Nanobody variants against restriction alleviation protein Lar

The target was restriction alleviation protein Lar from Eubacteriales, possibly a single domain of it.

Target sequence: MKWLRNLESLSECDKVGSCPFCGSNDTGYNATKVNGDMGYVVIWCNECKKFYVISRAKITEKMKNSQDVPKGIF

Starting nanobody, numbered sequentially along the chain: DVQLVESGGGLVQPGGSLRLSCAASGFTFSDYDMSWFRQAPGKEREFIGAITSIDGSTYYAVSEKGRFTISRDNSKNTLYLQMNSLRPEDTAVYYCAAFVSPDSSDPGGDEEYWGQGTLVTVSS

The predicted pose of the binder on its target:
Amino acid sequence: MKWLRNLESLSECDKVGSCPFCGSNDTGYNATKVNGDMGYVVIWCNECKKFYVISRAKITEKMKNSQDVPKGIF
Amino acid sequence: DVQLVESGGGLVQPGGSLRLSCAASGFTFSDYDMSWFRQAPGKEREFIGAITSIDGSTYYAVSEKGRFTISRDNSKNTLYLQMNSLRPEDTAVYYCAAFVSPDSSDPGGDEEYWGQGTLVTVSS
């Protein structure tokens, strides 16, 4: 999968990193708790609008840069 | 060829229920987490919820407030959305999507697939 490095970077460093499709650094994520400390994460690129839904994720206090999904991503 | 085909949409009265289906073919269904999205006229497409491939765990956007249930049947390559207590604001085109599971080591397919949508109209 093309987002694999981004998933690792988010888990380790709280950064999505460069978009694997267009190379832009203008990326972001939303983390939403659903049950306890588990939930889902959406990652995206603001340049090319590619996104990915991580349907099962541990949402930790280290995830400090969560933002609402911008208009035009979905 | 890969296909995701939604069905079960239609006209329903407020307070009613509908069950949507998404039939998948042309890829290994069990390698993909499945999601539902919807798009109301004039609005951005919004995430409804997802169900994992690995253990069937479900995650819903908080806006649906427990009225919707996602399930999947890997033996039938089918994703479902049960919608209860429908309201006029639930009127939208409903899309299923497949996203390659991070737990899949070699899925053999693309990162994502989308259906063409099924229309749900909730008439007041």

The structures and binding effects described here, however believable, were computed and not measured.

The starting nanobody served as the template, the design on which edits were made until a variant outranked it. The first variant changed serine 101 to tryptophan and proline 102 to methionine in CDR3. Both old residues had grazed target Met1 and Tyr52, and the proline also Leu7. The pair was predicted to destabilize the complex. No reliable binding arrangement emerged, so new contacts could not be assigned. Added bulk or the loss of the rigid proline may have disturbed the loop.

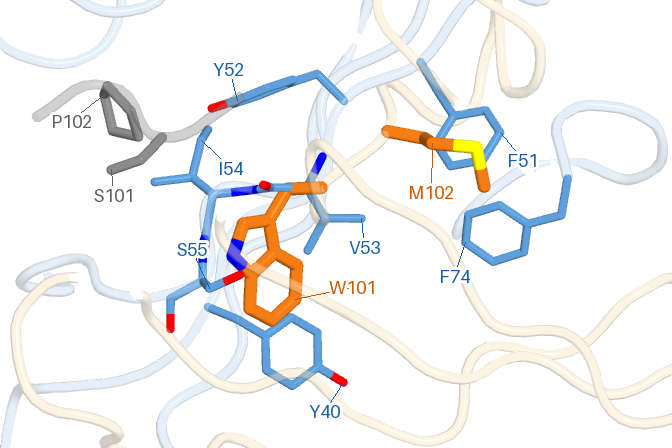
Serine 101 to tryptophan and proline 102 to methionine are overlaid on the template's pose near target Phe51, Tyr52 and Val53, with old side chains gray, new ones orange and target residues blue. Throughout, dashed lines are the polar contacts of just the one model drawn; the text counts only contacts that most of the models share.

Tyrosine 32 to serine, in CDR1, was combined with serine 101 to proline. The tyrosine had made no lasting contact with the target, and the serine had only brushed target Met1 and Tyr52. These edits were predicted to diminish binding. The variant could not be placed with confidence. Proline may have restricted the CDR3 backbone, or the tyrosine may have supported the nanobody's own loops.

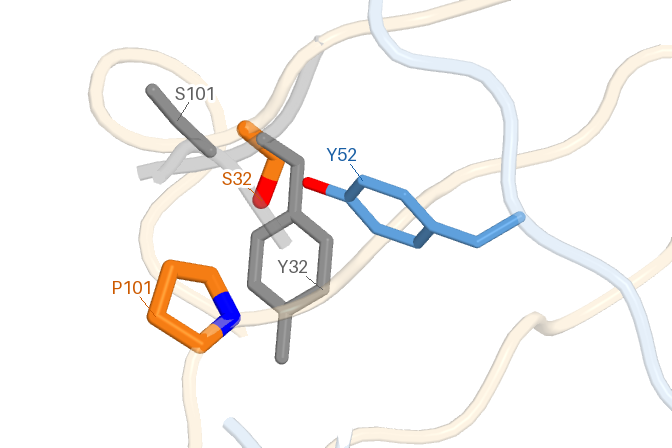
Tyrosine 32 to serine and serine 101 to proline are overlaid on the template's pose, with target Tyr52.

Another variant changed threonine 52 to aspartate in CDR2 and valine 100 to leucine in CDR3. The threonine had rested against target Ser55 and Arg56, while the valine had touched target Met1 and formed a backbone hydrogen bond with Tyr52. The modelled interface improved, and this variant became the template. Binder Asp52 lay against target Arg56, and binder Leu100 kept the backbone bond. Nearby, binder Ile54 settled against target Arg56, and binder Pro102 against target Met1 and Leu7. A negative charge beside the arginine or the closer fit of these neighbors could explain the gain, but neither edit was tested alone.

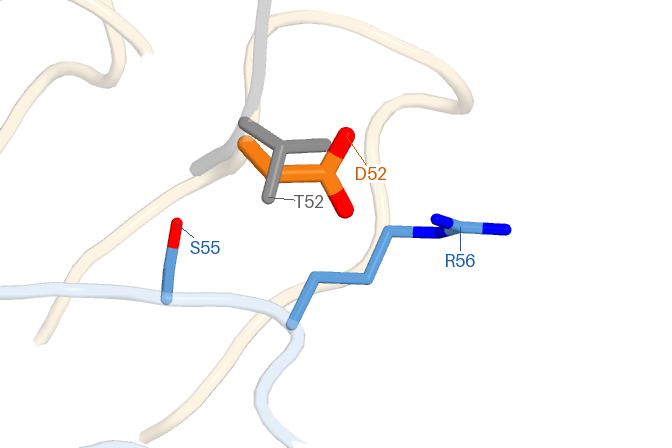
Threonine 52 to aspartate is shown with target Ser55 and Arg56.

Serine 105 to aspartate and glycine 108 to aspartate altered CDR3 positions that had no persistent contact with the target. Together they were predicted to be advantageous, and both were carried into the template. Neither aspartate engaged the target steadily either, so the contacts did not explain the result. An effect on loop shape or overall charge was possible.

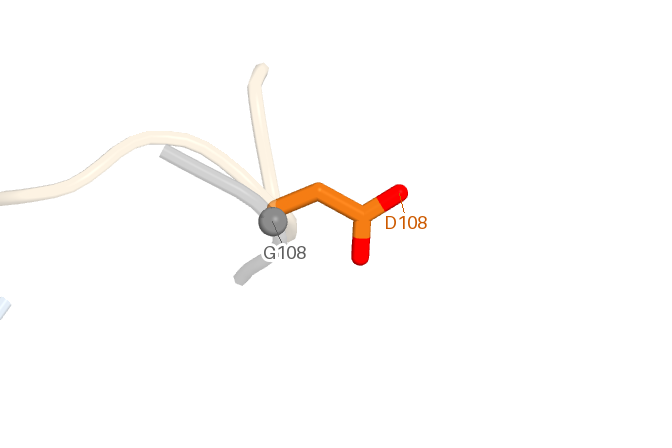
Glycine 108 to aspartate is shown, with no target residue near enough to draw.

Serine 101 to leucine was then made alone. In this template the serine had lightly touched target Tyr52. The edit was predicted to be severely damaging. The leucine only skimmed target Met1 and Tyr52, and binder Asp33 gained a hydrogen bond to target Ser55, neither of which accounted for the loss. Since the tryptophan and proline variants had also fallen behind, the loop may have needed a small residue with an unrestricted backbone here.

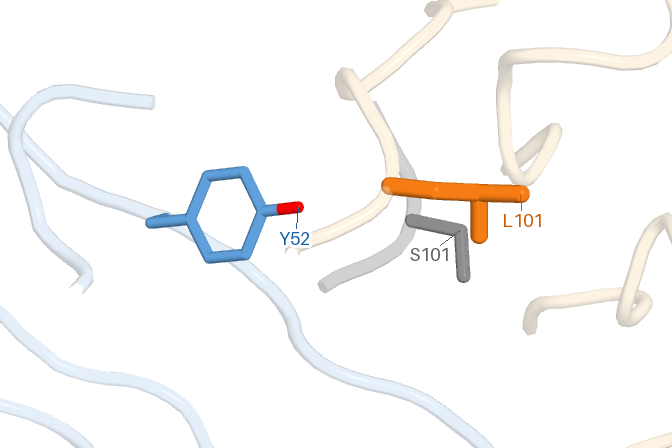
Serine 101 to leucine is shown beside target Tyr52.

Alanine 50 to serine, in CDR2, was paired with phenylalanine 99 to isoleucine, in CDR3. The alanine had just reached target Ser55, whereas the phenylalanine had lain across target Phe51, Tyr52 and Val53. The modelled interface deteriorated sharply. Binder Ser50 hydrogen-bonded to target Ser55, but Ile99 no longer reached target Phe51. Binder Asp33, Ile54 and Glu111 also lost their packing against target Ser55, Arg56 and Tyr52, respectively, although binder Asp55 moved against the arginine. Removing a ring from an aromatic patch was a plausible cause, but could not be separated from the serine edit.

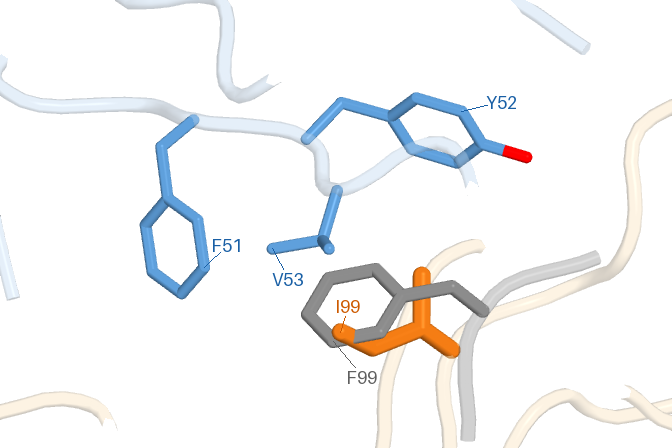
Phenylalanine 99 to isoleucine is shown with target Phe51, Tyr52 and Val53.

Phenylalanine 99 to isoleucine was also tried with leucine 100 to glutamate. The phenylalanine had covered target Phe51 through Val53, and the leucine's backbone had bonded to Tyr52 in that same strand. This combination was predicted to destabilize the complex greatly, and it yielded no trustworthy bound structure. Losing the ring, placing a charge beside a largely nonpolar surface, or both could have been responsible.

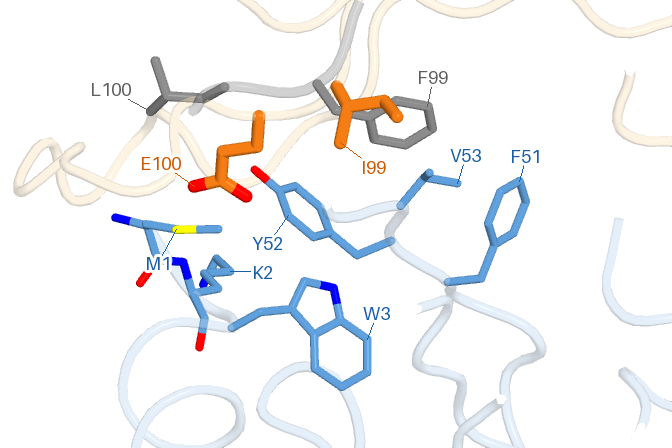
Phenylalanine 99 to isoleucine and leucine 100 to glutamate are overlaid on the template's pose near target Met1 through Trp3 and Phe51 through Val53.

The next edits were tyrosine 59 to tryptophan in CDR2 and glutamate 111 to phenylalanine in CDR3. The tyrosine had nestled among target Val34, Met38, Gly39, Tyr40, Ser55 and Arg56. The glutamate had touched target Met1, Lys2 and Tyr52 and hydrogen-bonded to the Lys2 backbone. The variant was predicted to diminish binding substantially. Binder Trp59 packed only against target Tyr40 and Ser55, bonding to the latter's backbone, while Phe111 met target Lys2, Trp3 and Tyr52 without the glutamate's hydrogen bond. Binder Phe47 also drew away from target Tyr40, and Phe99 from target Val53. The larger ring at 59 may have fitted poorly, and the lost bond at 111 may have added to the cost.

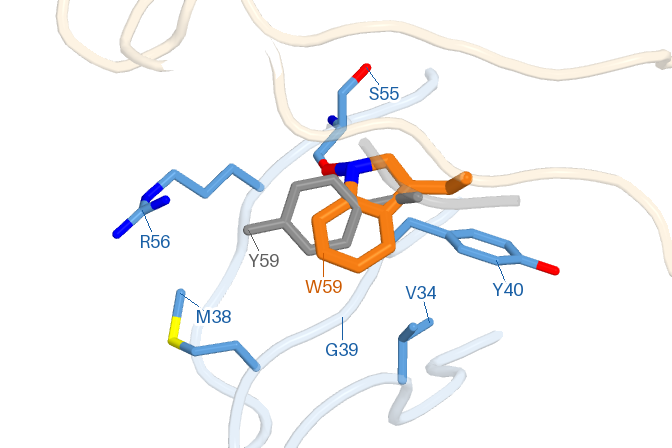
Tyrosine 59 to tryptophan is shown among target Val34, Met38, Gly39, Tyr40, Ser55 and Arg56.

Leucine 100 to serine replaced a residue that had held target Tyr52 through a backbone hydrogen bond. It was predicted to be highly damaging. The serine kept that bond and even added another to the same tyrosine, so lost contacts offered no explanation. A nonpolar side chain may have been needed to support the loop or shield the backbone bond from water.

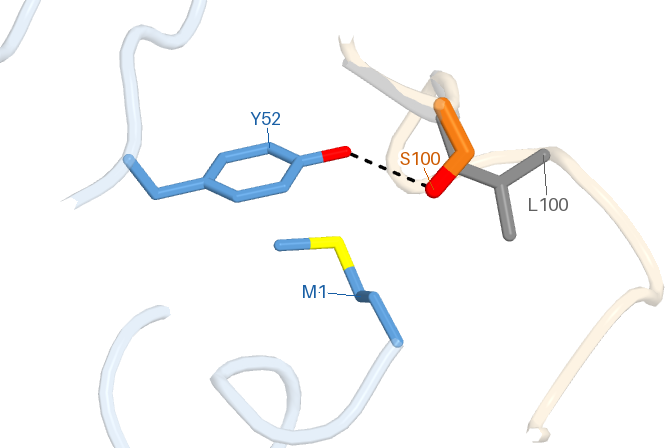
Leucine 100 to serine is shown with target Met1 and Tyr52.

Leucine 100 to methionine changed the same backbone partner of target Tyr52. This edit was predicted to be tolerated, with essentially no change, and the template kept its leucine. Methionine preserved the backbone bond. Its similar size and nonpolar character probably let it do what serine could not.

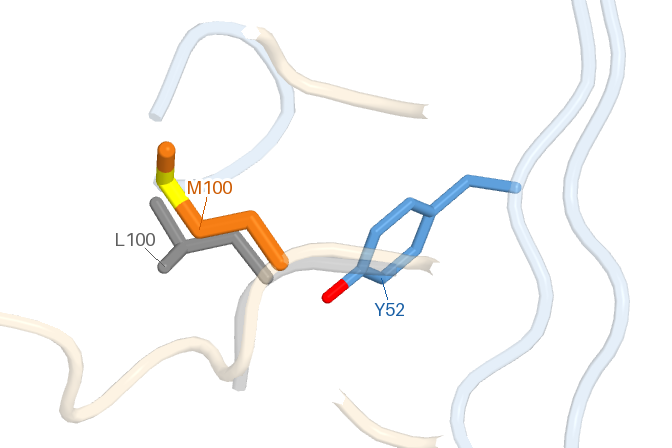
Leucine 100 to methionine is shown beside target Tyr52.

Aspartate 33 to histidine, in CDR1, came with phenylalanine 99 to tryptophan. The aspartate had sat against target Ser55, and the phenylalanine against target Phe51, Tyr52 and Val53. The pair was predicted to destabilize the complex severely. The variant's position on the target was uncertain, leaving no dependable contacts. Both replacements were larger, so crowding along this stretch of the target was one possible reason.

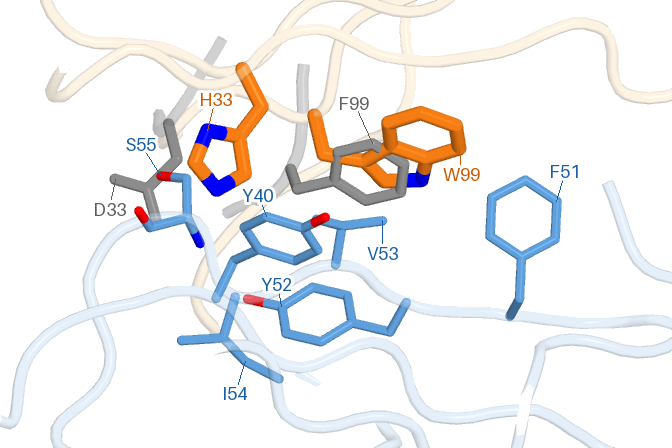
Aspartate 33 to histidine and phenylalanine 99 to tryptophan are shown with target Tyr40 and Phe51 through Ser55.

Serine 35 to arginine, in CDR1, was made together with serine 101 to asparagine. The serines had made only glancing contact with target Val53 and Tyr52, respectively. These edits were predicted to diminish binding greatly, and no convincing bound arrangement was found. A long, charged arginine may have lacked room near the target's valine, and asparagine may have unsettled CDR3, as other replacements at 101 appeared to do.

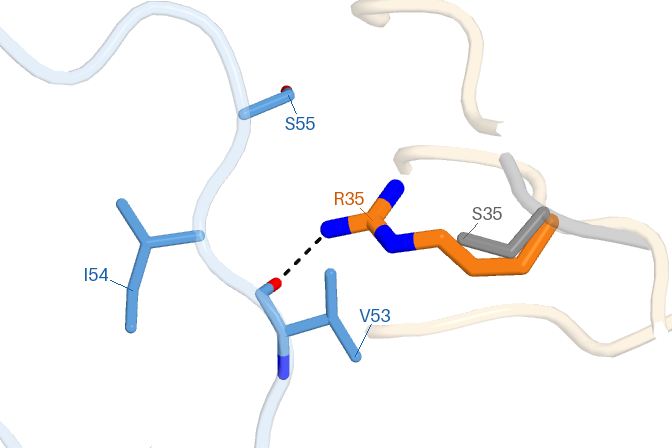
Serine 35 to arginine is shown with target Val53, Ile54 and Ser55.

Glutamate 111 to glycine removed the side chain that had lain against target Met1, Lys2 and Tyr52 and bonded to the Lys2 backbone. The modelled interface deteriorated. Glycine formed a backbone hydrogen bond with target Tyr52 but retained none of the former interactions. The likely cost was a looser hold on the target's N-terminus, perhaps along with a more flexible loop.

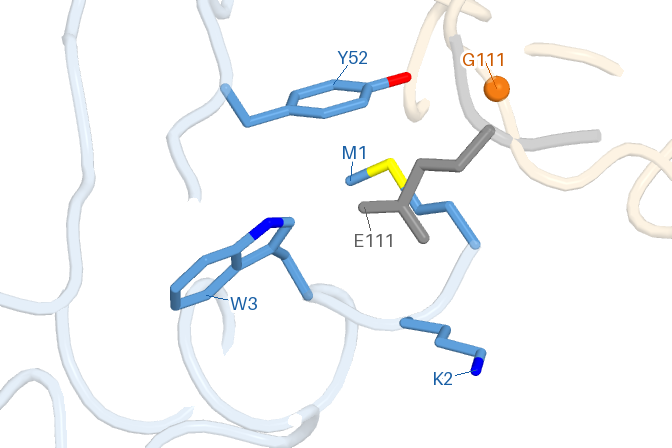
Glutamate 111 to glycine is shown with target Met1, Lys2, Trp3 and Tyr52.

Aspartate 33 to proline altered the CDR1 residue that had rested on target Ser55. The edit was predicted to be very damaging, and the variant had no reliable placement on the target. Proline restricts the backbone and has no polar side-chain group, so it may have distorted CDR1 while depriving the target's serine of a potential hydrogen-bond partner.

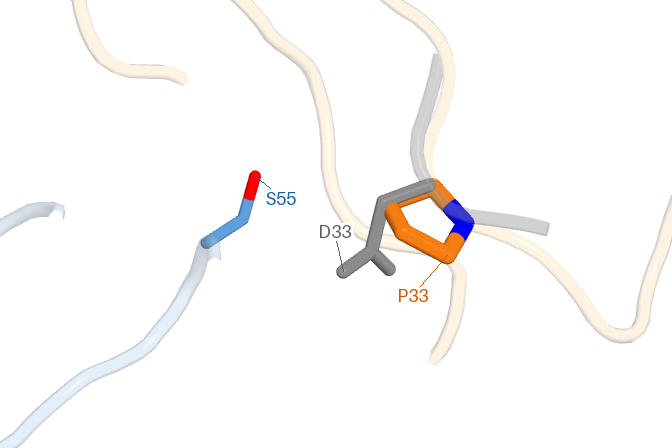
Aspartate 33 to proline is overlaid on the template's pose beside target Ser55.

In CDR2, isoleucine 54 to arginine replaced a side chain that had leaned on target Arg56. It was predicted to boost binding, and the variant became the template. Binder Arg54 still lay against target Arg56, despite their like charges, and added a hydrogen bond to the backbone of target Ser55. Binder Asp33 traded its packing against that serine for a hydrogen bond, Asp52 bonded to it too, and Asp55 packed against the target's arginine. This richer polar network probably outweighed the repulsion, which the nearby binder aspartates may have softened.

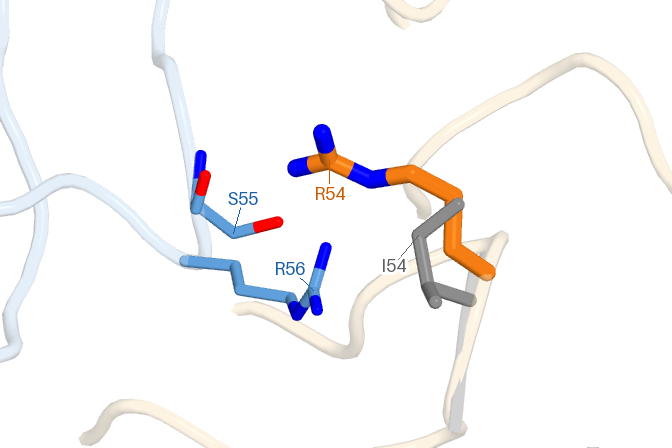
Isoleucine 54 to arginine is shown with target Ser55 and Arg56.

Tyrosine 59 to alanine removed the ring that had spanned target Val34, Met38, Gly39, Tyr40, Ser55 and Arg56. The edit was predicted to destabilize the complex and was not kept. Alanine reached only target Tyr40, and binder Arg54 lost both its bond to target Ser55 and its packing against Arg56. Binder Asp33 and Ala50 closed against that serine, and Asp52 formed a salt bridge with the target's arginine, but these gains apparently could not replace the ring's broad coverage.

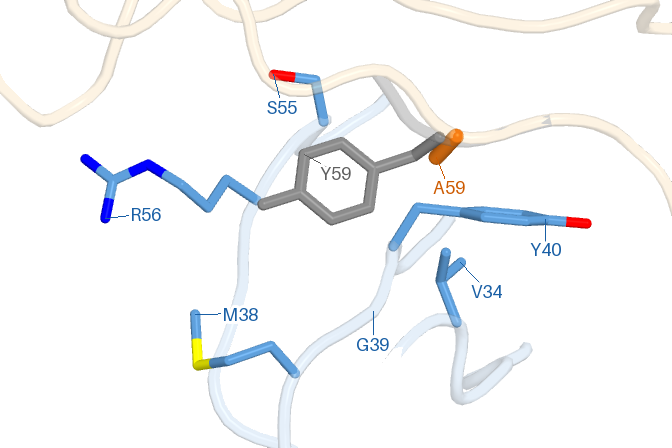
Tyrosine 59 to alanine is shown among target Val34, Met38, Gly39, Tyr40, Ser55 and Arg56.

The best design overall carried threonine 52 to aspartate, isoleucine 54 to arginine, valine 100 to leucine, serine 105 to aspartate and glycine 108 to aspartate. Together these edits were predicted to stabilize the complex greatly relative to the start, and its interface was modelled with confidence.

Final nanobody: DVQLVESGGGLVQPGGSLRLSCAASGFTFSDYDMSWFRQAPGKEREFIGAIDSRDGSTYYAVSEKGRFTISRDNSKNTLYLQMNSLRPEDTAVYYCAAFLSPDSDDPDGDEEYWGQGTLVTVSS

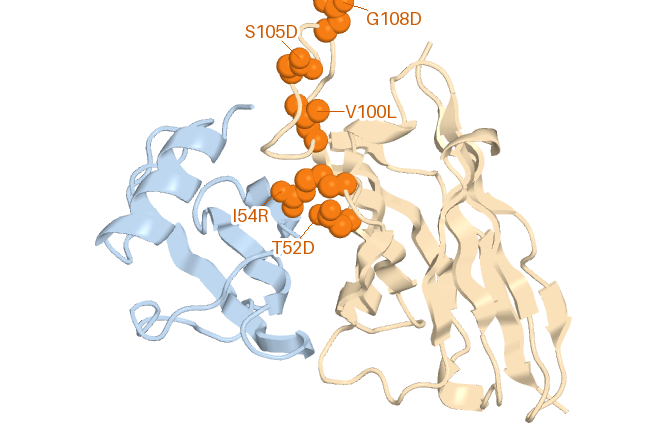
The whole final complex is shown with the target pale blue, the nanobody pale orange and the side chains that differ from the start as orange spheres.

The predictions favored a binder that met the target's Phe51 to Val53 strand with phenylalanine at 99 and a nonpolar residue, leucine or methionine, at 100, whose backbone bonded to target Tyr52. They favored tyrosine at 59 for the broad surface around target Tyr40, and glutamate at 111 for the target's N-terminus. Around target Ser55 and Arg56, the preferred chemistry was polar, with binder Asp33, Asp52 and Arg54 supplying hydrogen bonds and Asp55 a salt bridge. Aspartates at 105 and 108 were favored as a pair without steady contact. The binder's framework residues Phe37, Glu44, Arg45, Phe47 and Trp114 completed the interface against target Tyr40, Phe51, Val53 and the C-terminal loop, but were never varied.

The predictions argued against proline at binder position 33, alanine at 59, serine at 100, glycine at 111 and leucine at 101, where every variant that gave up serine fared worse. Replacements for Phe99 and larger residues at 33, 35 and 59 were also disfavored, although these were seen only alongside other edits.